# Binding a Strand Edge and a Hydrophobic Face on a YfiR Family Protein

An exposed β-strand beside a hydrophobic surface poses two chemical problems at once. The strand offers backbone hydrogen bonds that require precise alignment, while the surface offers nonpolar contact bordered by charged groups that are costly to remove from water. Such a site lies on the target considered here, a YfiR family protein from Cupriavidus.

The target sequence, which may be one domain of the protein, is: MTAQPAPQRTDLVARVVFSLLGYARWPVERDPVQLCVDSTSRYSARLMEGGTLANGRPVRARQVDVLADMLHPACDALYIGAMNEARRKRLSGELTGRPVLVIAEEDFECEVGSMFCLNIRDQQISFRVNLDTLARSGVHVHPGVLQLGRRKGAPS

The starting design, a 78-residue minibinder, is: NNSISMEFNLDGTPKPKVKKTGNVSDETVKYFKKFFKRLAKLIAASLKGSELAKEVQKKMDEDYDEEEEKEEKKKKKQ

Predicted structure:
Amino acid sequence: MTAQPAPQRTDLVARVVFSLLGYARWPVERDPVQLCVDSTSRYSARLMEGGTLANGRPVRARQVDVLADMLHPACDALYIGAMNEARRKRLSGELTGRPVLVIAEEDFECEVGSMFCLNIRDQQISFRVNLDTLARSGVHVHPGVLQLGRRKGAPS
Amino acid sequence: NNSISMEFNLDGTPKPKVKKTGNVSDETVKYFKKFFKRLAKLIAASLKGSELAKEVQKKMDEDYDEEEEKEEKKKKKQ
Repeated sequence: MTAQPAPQRTDLVARVVFSLLGYARWPVERDPVQLCVDSTSRYSARLMEGGTLANGRPVRARQVDVLADMLHPACDALYIGAMNEARRKRLSGELTGRPVLVIAEEDFECEVGSMFCLNIRDQQISFRVNLDTLARSGVHVHPGVLQLGRRKGAPS
Repeated sequence: NNSISMEFNLDGTPKPKVKKTGNVSDETVKYFKKFFKRLAKLIAASLKGSELAKEVQKKMDEDYDEEEEKEEKKKKKQ
């Protein structure tokens, strides 16, 4: 058996994020998929390389600063790092009504602005999906997401 | 604030652990368990090579399209 190094966090982040990009559907699909990477992120080096999704779609990465400019209109996805609450609230306001897949590293609460919040430690992947944010975003990871975000009655 | 979280190891052990917060129905949890399982397979496949990842992705797209057709039929019957 050949000894291979364990995947590093930046590699795992990229594989998780690219897998999410291949699973998501937008109201208007664009090629290349525009992946915006905020300067706050720490584990995004492999994301910045871009690539080709398993579905054959190319991904173009670009670095952004979400507070210095209006969030670029071409972003299909936005990868962000740790932010204080005030910055997360401002970003949330900027994204209202826009179909941007927002993925955060190190946002344990995942309550404001992000749809997926990642925590990758060693070889363990943990993440949270904010169903309310996802349902309002216009980005679908399942056709019935809005219905899944509500409590469906058990048979009464 | 409704959310679903999941935790799994890349070596596949143990099976993914899924938790919910807020008003999330059992049906929603069941769908997201399937989603997380498929996502974990895609991530694992991507670590092994692009051809396996392509096969997993193709199946996911087919499943998505089938479920989308079911949702459209439900809306038309309303």

All structures and outcomes below are computational predictions, and binding has not been measured.

The binder pairs its first strand with target residues Ile125 to Leu131 and lays two helices across the neighbouring surface. Each round alters the incumbent, the best design so far, and is judged against it. Changes carry forward only when the variant becomes the incumbent.

## The helical face and its flanking loops

Round 1 makes Q57N in the binder's second helix, where Gln57 hydrogen-bonds to the backbone of target Gly22 and rests against Ala54 and Asn55. The predicted interaction between the target and the Q57N variant suffers. Asn57 retains only the Ala54 contact, and the binder shifts. An amide on a side chain one methylene shorter probably cannot reach the same backbone.

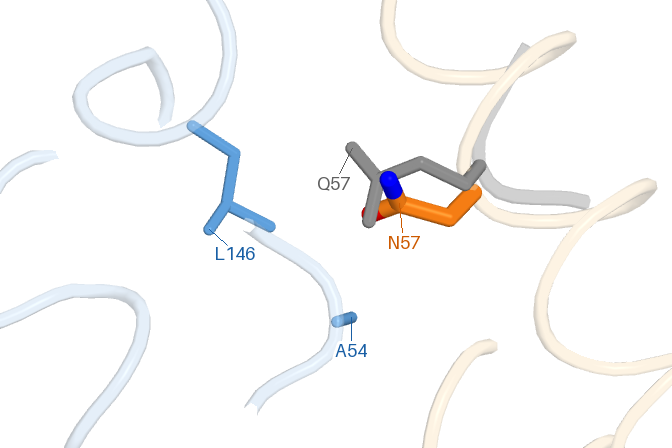
Q57N near target Ala54 and Leu146, with the old binder laid onto the new pose, the old side chain gray, the new one orange and target residues blue. Here and below, any dashes link polar atoms that lie close in one sampled model; the text follows the consensus of the predictions, so the two can differ.

Round 2, L39G/Y64R, alters both helices. Binder Leu39 lies against target Ser19, Leu20 and Phe127, and binder Tyr64 against target Arg25 and Val141 to Pro143. Under L39G/Y64R, computed affinity goes down sharply. The binder moves, with Gly39 making no stable contact and Arg64 meeting target Tyr23 near the positive Arg25. Lost packing, a more flexible helix and charge repulsion may all contribute.

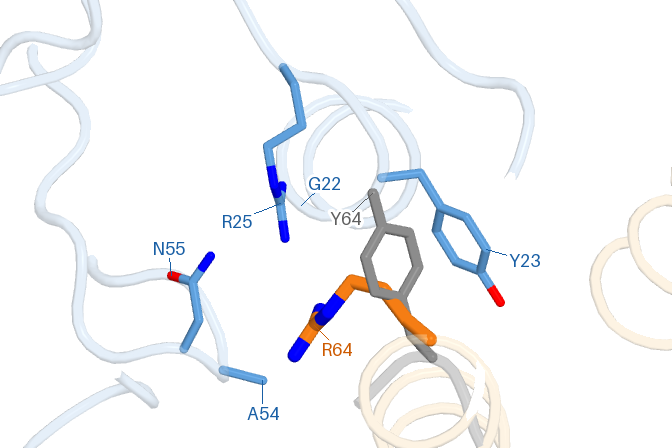
Y64R among target Gly22, Tyr23 and Arg25, with the old binder superimposed on the new pose.

Round 3 places L10K in the loop after the binder's first strand. Leu10 touches target Leu12 and Ile125 and shares a backbone hydrogen bond with Gln123. After L10K, the binder is predicted to bind about as before, and the incumbent stays. Lys10 settles against target Gln124 instead, suggesting that this loop can trade one contact for another.

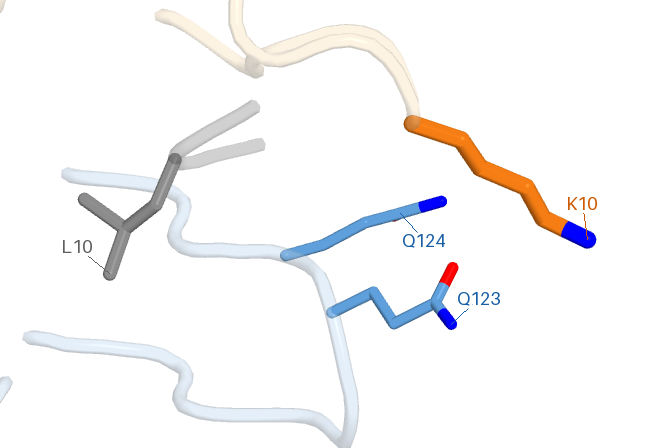
L10K beside target Gln123 and Gln124, with the old binder superimposed on the new pose.

Round 4 makes Y31M/F32D in the binder's first helix, where Tyr31 contacts target His142 and Phe32 contacts target Leu131. The modelled interaction suffers greatly. No reliable bound arrangement emerges, so new contacts cannot be assigned. A carboxylate facing nonpolar surface is a plausible cause, although losing the tyrosine may also matter.

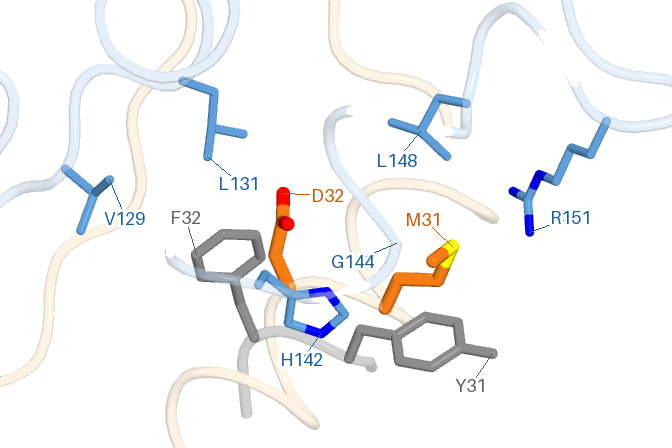
Y31M/F32D with target Val129, Leu131, His142 and Leu148.

Round 5 introduces S25W/T28W around the start of that helix. Binder Ser25 only grazes target Arg151, as binder Thr28 does target Leu131. Under S25W/T28W, predicted affinity goes down. Trp25 reaches target Ala154 and Pro155, and Trp28 target Leu148, but the binder's strand slips along its partner by two residues. The bulky rings seem to gain contact at the expense of the original pairing.

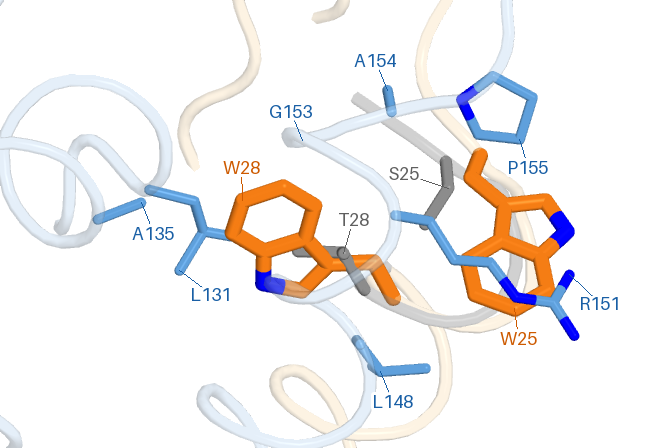
S25W/T28W near target Leu148, Ala154 and Pro155, with the old binder superimposed on the new pose.

## The rim of the site and target Pro143

Round 6 makes E68L in the binder's second helix, where Glu68 lies against target Pro143. After E68L, the binder is expected to bind tighter, and this variant becomes the incumbent. Leu68 covers the same proline, and binder Ile4 gains contact with target Val129. Proline's nonpolar ring offers nothing to a carboxylate, so leucine is probably the better chemical match.

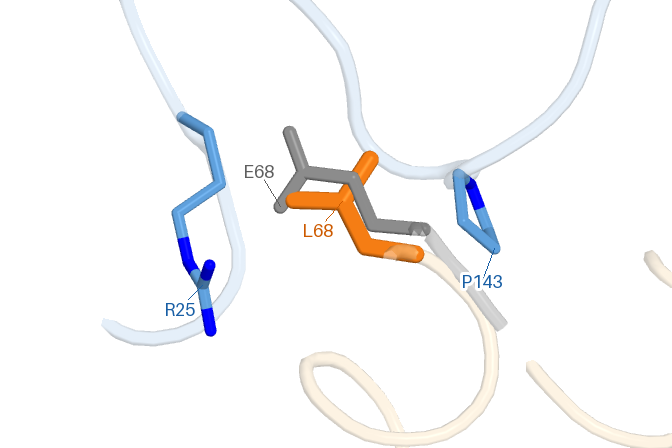
E68L beside target Arg25 and Pro143.

Round 7 makes T28D. In the incumbent, binder Thr28 hydrogen-bonds to the backbone of target Gln147. The computed interaction between the target and the T28D variant suffers severely. Asp28 touches target Leu148 without forming that bond, and binder Phe32 loses target Val141. Aspartate lacks threonine's hydroxyl donor and probably pays for placing charge beside a leucine.

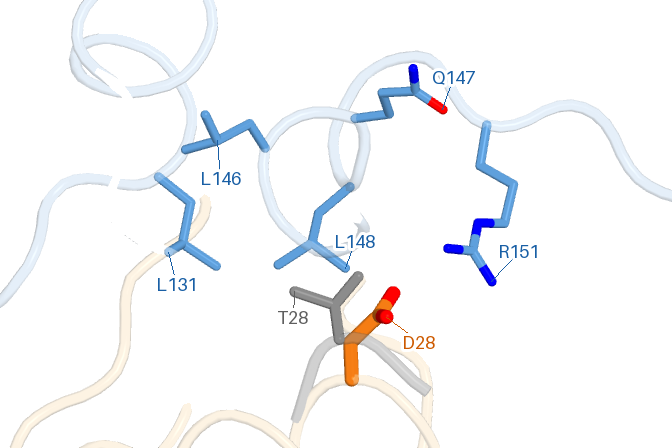
T28D near target Leu131, Gln147 and Leu148.

Round 8 applies E67A to binder Glu67, another neighbour of target Pro143. Under E67A, modelled affinity goes down steeply. Ala67 still touches the proline, but the salt bridge from binder Asp65 to target Arg25 disappears, as does the packing of binder Met6 against target Phe127. The local contacts do not explain so large an effect.

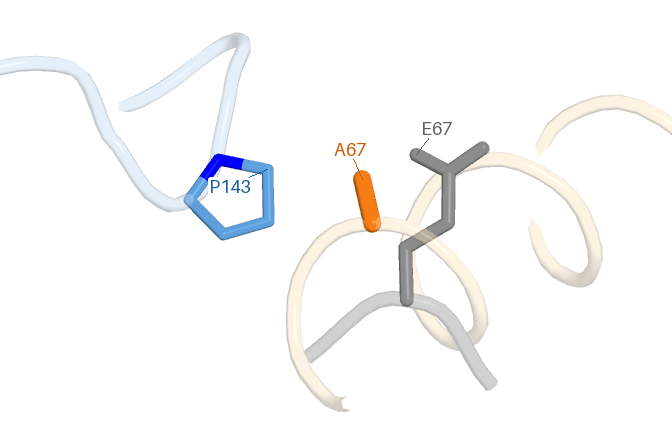
E67A beside target Pro143.

Round 9, N1S/K75A, alters both ends of the binder. Asn1 brushes target Glu111 and Asp132, while Lys75 has no lasting partner. After N1S/K75A, predicted binding is much as before, and neither change is kept. Ser1 hydrogen-bonds to target Glu111 and Ala75 skims target Arg151, contacts probably too peripheral to matter much.

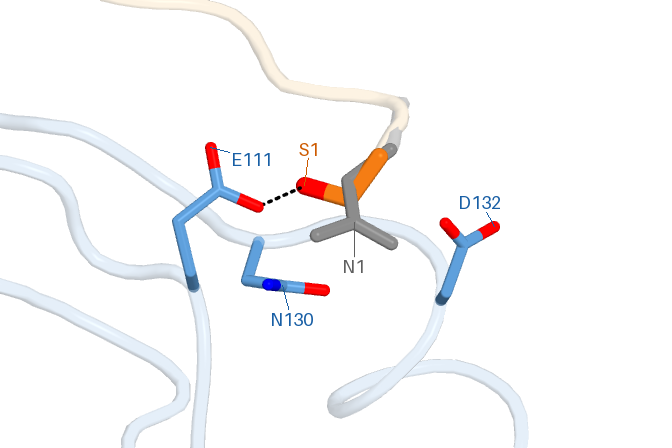
N1S near target Glu111, Asn130 and Asp132.

## The paired strand and the helices beside it

Round 10 makes M6Q/L68E. Binder Met6 meets target Phe127 through both backbone and side chain, and binder Leu68 covers target Pro143. The predicted interaction with this variant suffers. Gln6 keeps the backbone bond but not the packing, while Glu68 remains on the proline. Both changes put polar groups by nonpolar rings, and round 6 suggests that restoring glutamate accounts for at least part of the cost.

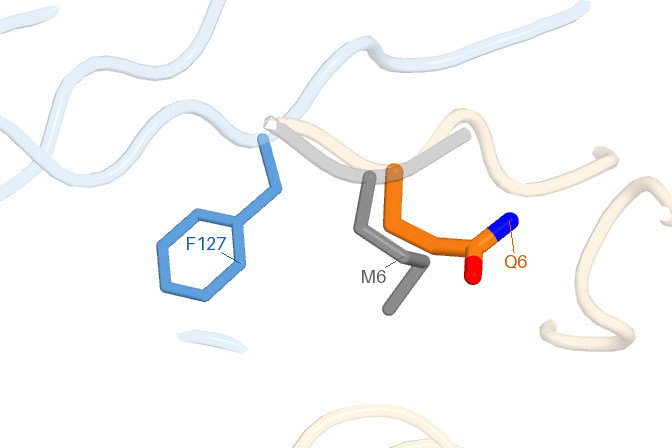
M6Q beside target Phe127.

Round 11 makes I43L in the binder's first helix, where Ile43 contacts target Val16. Under I43L, computed affinity goes down. Leu43 keeps Val16 and adds packing and a backbone hydrogen bond with target Arg15, yet binder Met6 and Leu10 lose their packing against target Phe127 and Leu12, respectively. Moving the side chain's branch point may disturb how helix and strand fit together.

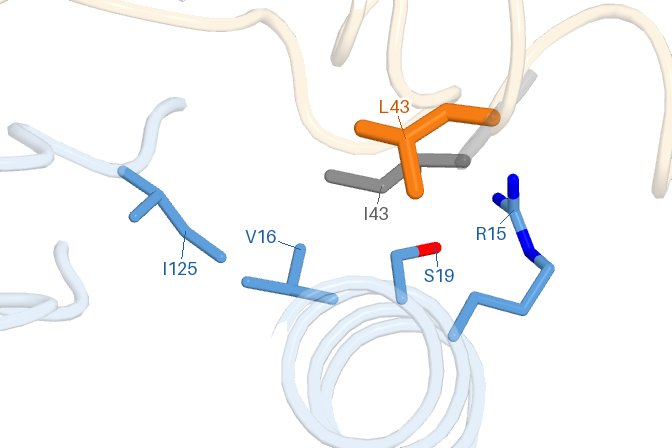
I43L among target Arg15, Val16, Ser19 and Ile125.

Round 12 makes F8L/E67Q. Binder Phe8 pairs with the backbone of target Ile125 and also leans on that residue, while binder Glu67 touches target Pro143. After F8L/E67Q, the binder is predicted to bind more loosely. Leu8 retains only the backbone bond, and Gln67 stays on the proline. Leucine may underfill the ring's space, but the lost charge at position 67 could also be responsible.

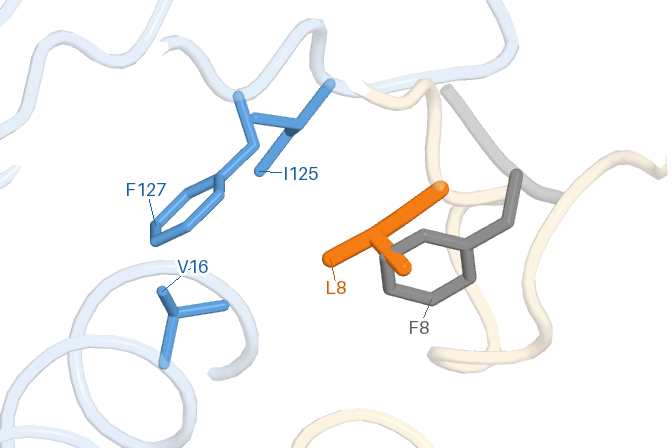
F8L near target Val16, Ile125 and Phe127.

## Polar borders of the interface

Round 13 makes S25T/D61S. In the incumbent, binder Ser25 hydrogen-bonds to the backbone of target Gln147 through both its backbone and its hydroxyl. Binder Asp61 only skirts target Gly22, Arg25 and Asn55. The modelled interaction suffers greatly. Thr25 holds no stable contact, and Ser61 merely grazes Arg25. The added methyl may dislodge the loop, and removing an acid near the arginine may compound the loss.

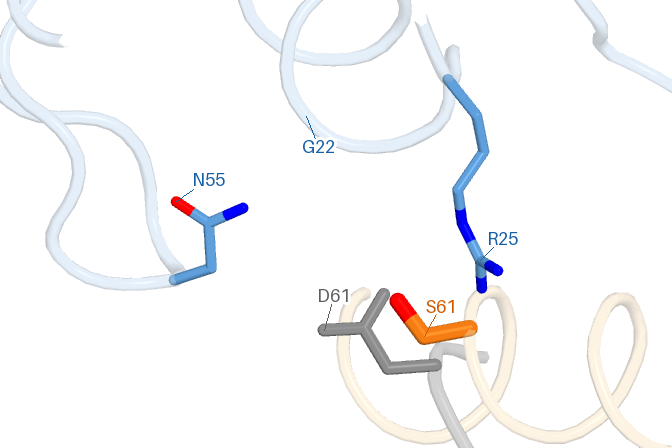
D61S near target Gly22, Arg25 and Asn55.

Round 14, D61R/L68F, alters the same lightly engaged aspartate and the binder leucine on target Pro143. Under D61R/L68F, predicted affinity goes down sharply. Arg61 reaches target Ala54, and Phe68 keeps the proline contact. Reversing the charge near target Arg25 is a plausible cause, consistent with round 13, although the larger ring's effect cannot be separated from it.

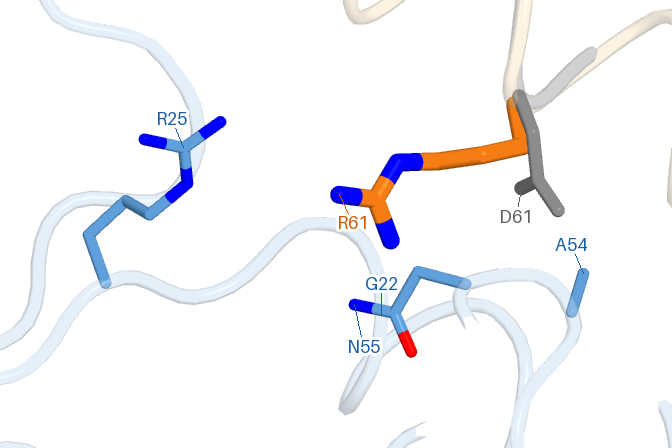
D61R near target Arg25, Ala54 and Asn55, with the old binder superimposed on the new pose.

Round 15 makes E7D/S46M. On the strand, binder Glu7 hydrogen-bonds to target Gln124 and touches Ser126; on the first helix, binder Ser46 hydrogen-bonds to target Arg15. After E7D/S46M, the binder is expected to bind tighter, and both changes join E68L in the incumbent. Asp7 bonds to both Gln124 and Ser126, while Met46 lies across target Arg15, Phe18 and Ser19. The shorter acid seems well spaced for its partners, and methionine probably buries more surface. Either or both may supply the gain.

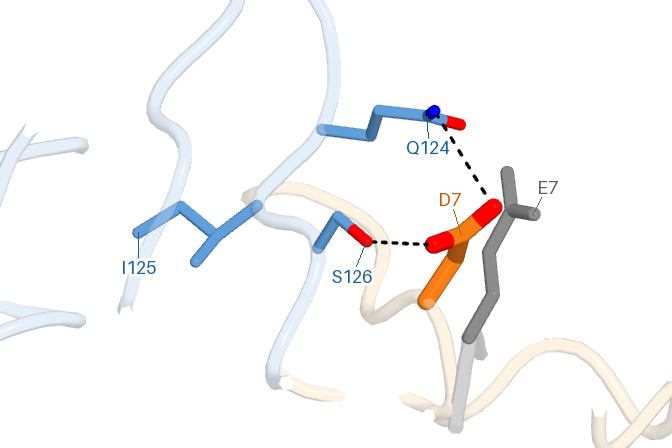
E7D beside target Gln124, Ile125 and Ser126.

## The two faces of the target strand

Round 16 makes N1S/F32W. Binder Asn1 now rests on target Glu111, and binder Phe32 sits among target Leu131, Leu134, Val141 and Leu146. The computed interaction suffers severely. Ser1 hydrogen-bonds to target Glu111 and Asn130. Trp32 trades Val141 and Leu146 for target Phe116, Val129 and Val145, while binder Tyr31 loses its bond to target Tyr23 and binder Phe35 leaves target Phe127. Since N1S appears tolerated in round 9, crowding by the indole is the likelier cause, though it is not tested alone.

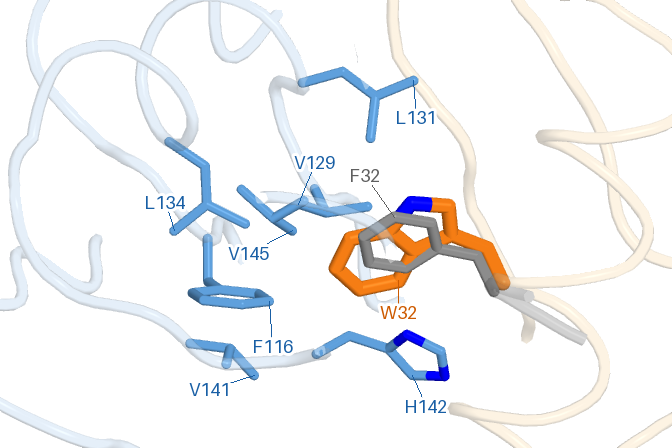
F32W among target Phe116, Val129, Leu131, Leu134 and Val145.

Round 17 applies D7S to the binder aspartate that bridges target Gln124 and Ser126. Under D7S, modelled affinity goes down. Ser7 bonds only to Ser126. Serine is probably too short to engage Gln124, which both acids reach.

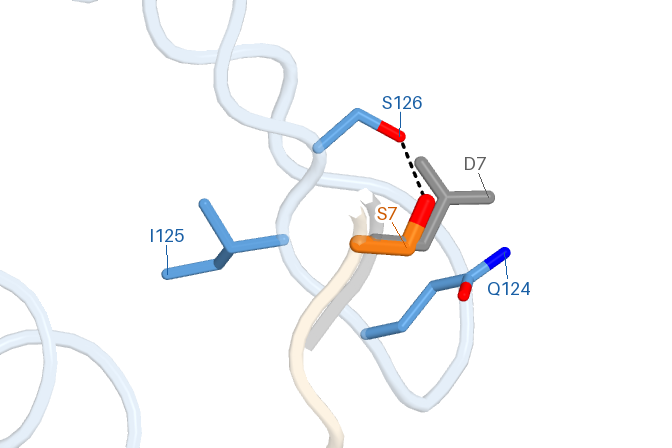
D7S beside target Gln124, Ile125 and Ser126.

Round 18 makes S5Y/G12D. Binder Ser5 contacts target Arg128, and binder Gly12, in the loop, lightly touches target Leu12 and Arg15. After S5Y/G12D, the binder is predicted to bind far more loosely. Tyr5 keeps Arg128 and hydrogen-bonds to target Ser126, against which binder Asp7 no longer packs, and Asp12 finds no lasting partner. The tyrosine may crowd Asp7, or the loop may need glycine's flexibility.

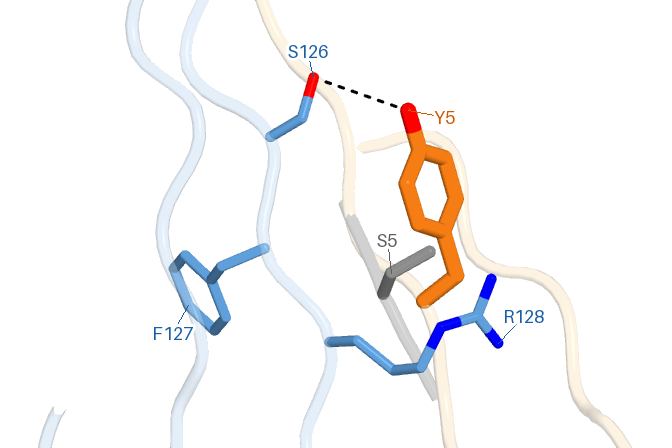
S5Y beside target Ser126, Phe127 and Arg128.

## The interface as a whole

The best design is the round 15 variant, E7D/S46M/E68L, which is predicted to bind far better than the start and has a confidently modelled interface.

Its sequence is: NNSISMDFNLDGTPKPKVKKTGNVSDETVKYFKKFFKRLAKLIAAMLKGSELAKEVQKKMDEDYDEELEKEEKKKKKQ

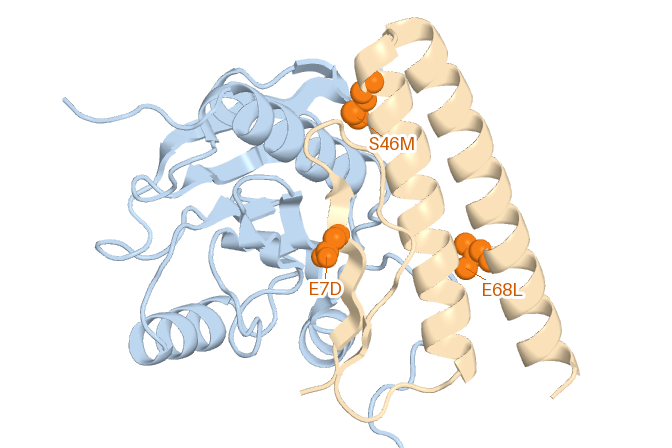
The final complex, with the target pale blue, the binder pale orange and side chains that differ from the start as orange spheres.

The predictions favor a binder strand that pairs in register, through residues 2, 4, 6 and 8, with target Leu131, Val129, Phe127 and Ile125. They favor nonpolar side chains at binder positions 4, 6 and 8, with an acid at 7 facing target Gln124 and Ser126. On the first helix, binder Tyr31, Phe32, Phe35, Phe36, Leu39 and Ile43 cover the hydrophobic face, and Met46 extends that cover to target Phe18. Shape appears to matter here, since even an isomer at position 43 is disfavored.

Around this core, the predictions favor small hydroxyl side chains at binder positions 25 and 28, glutamine's reach at 57 and tyrosine at 64. They also favor keeping the acids at 61, 65 and 67, with leucine at 68 against target Pro143. Several of these preferences rest on paired changes or on contacts alone, while positions 1, 10 and 75 appear tolerant. The predictions argue against positive charge near target Arg25, aspartate at binder position 28 or 32, glycine in the helical core, and large rings that gain contacts by displacing their neighbours.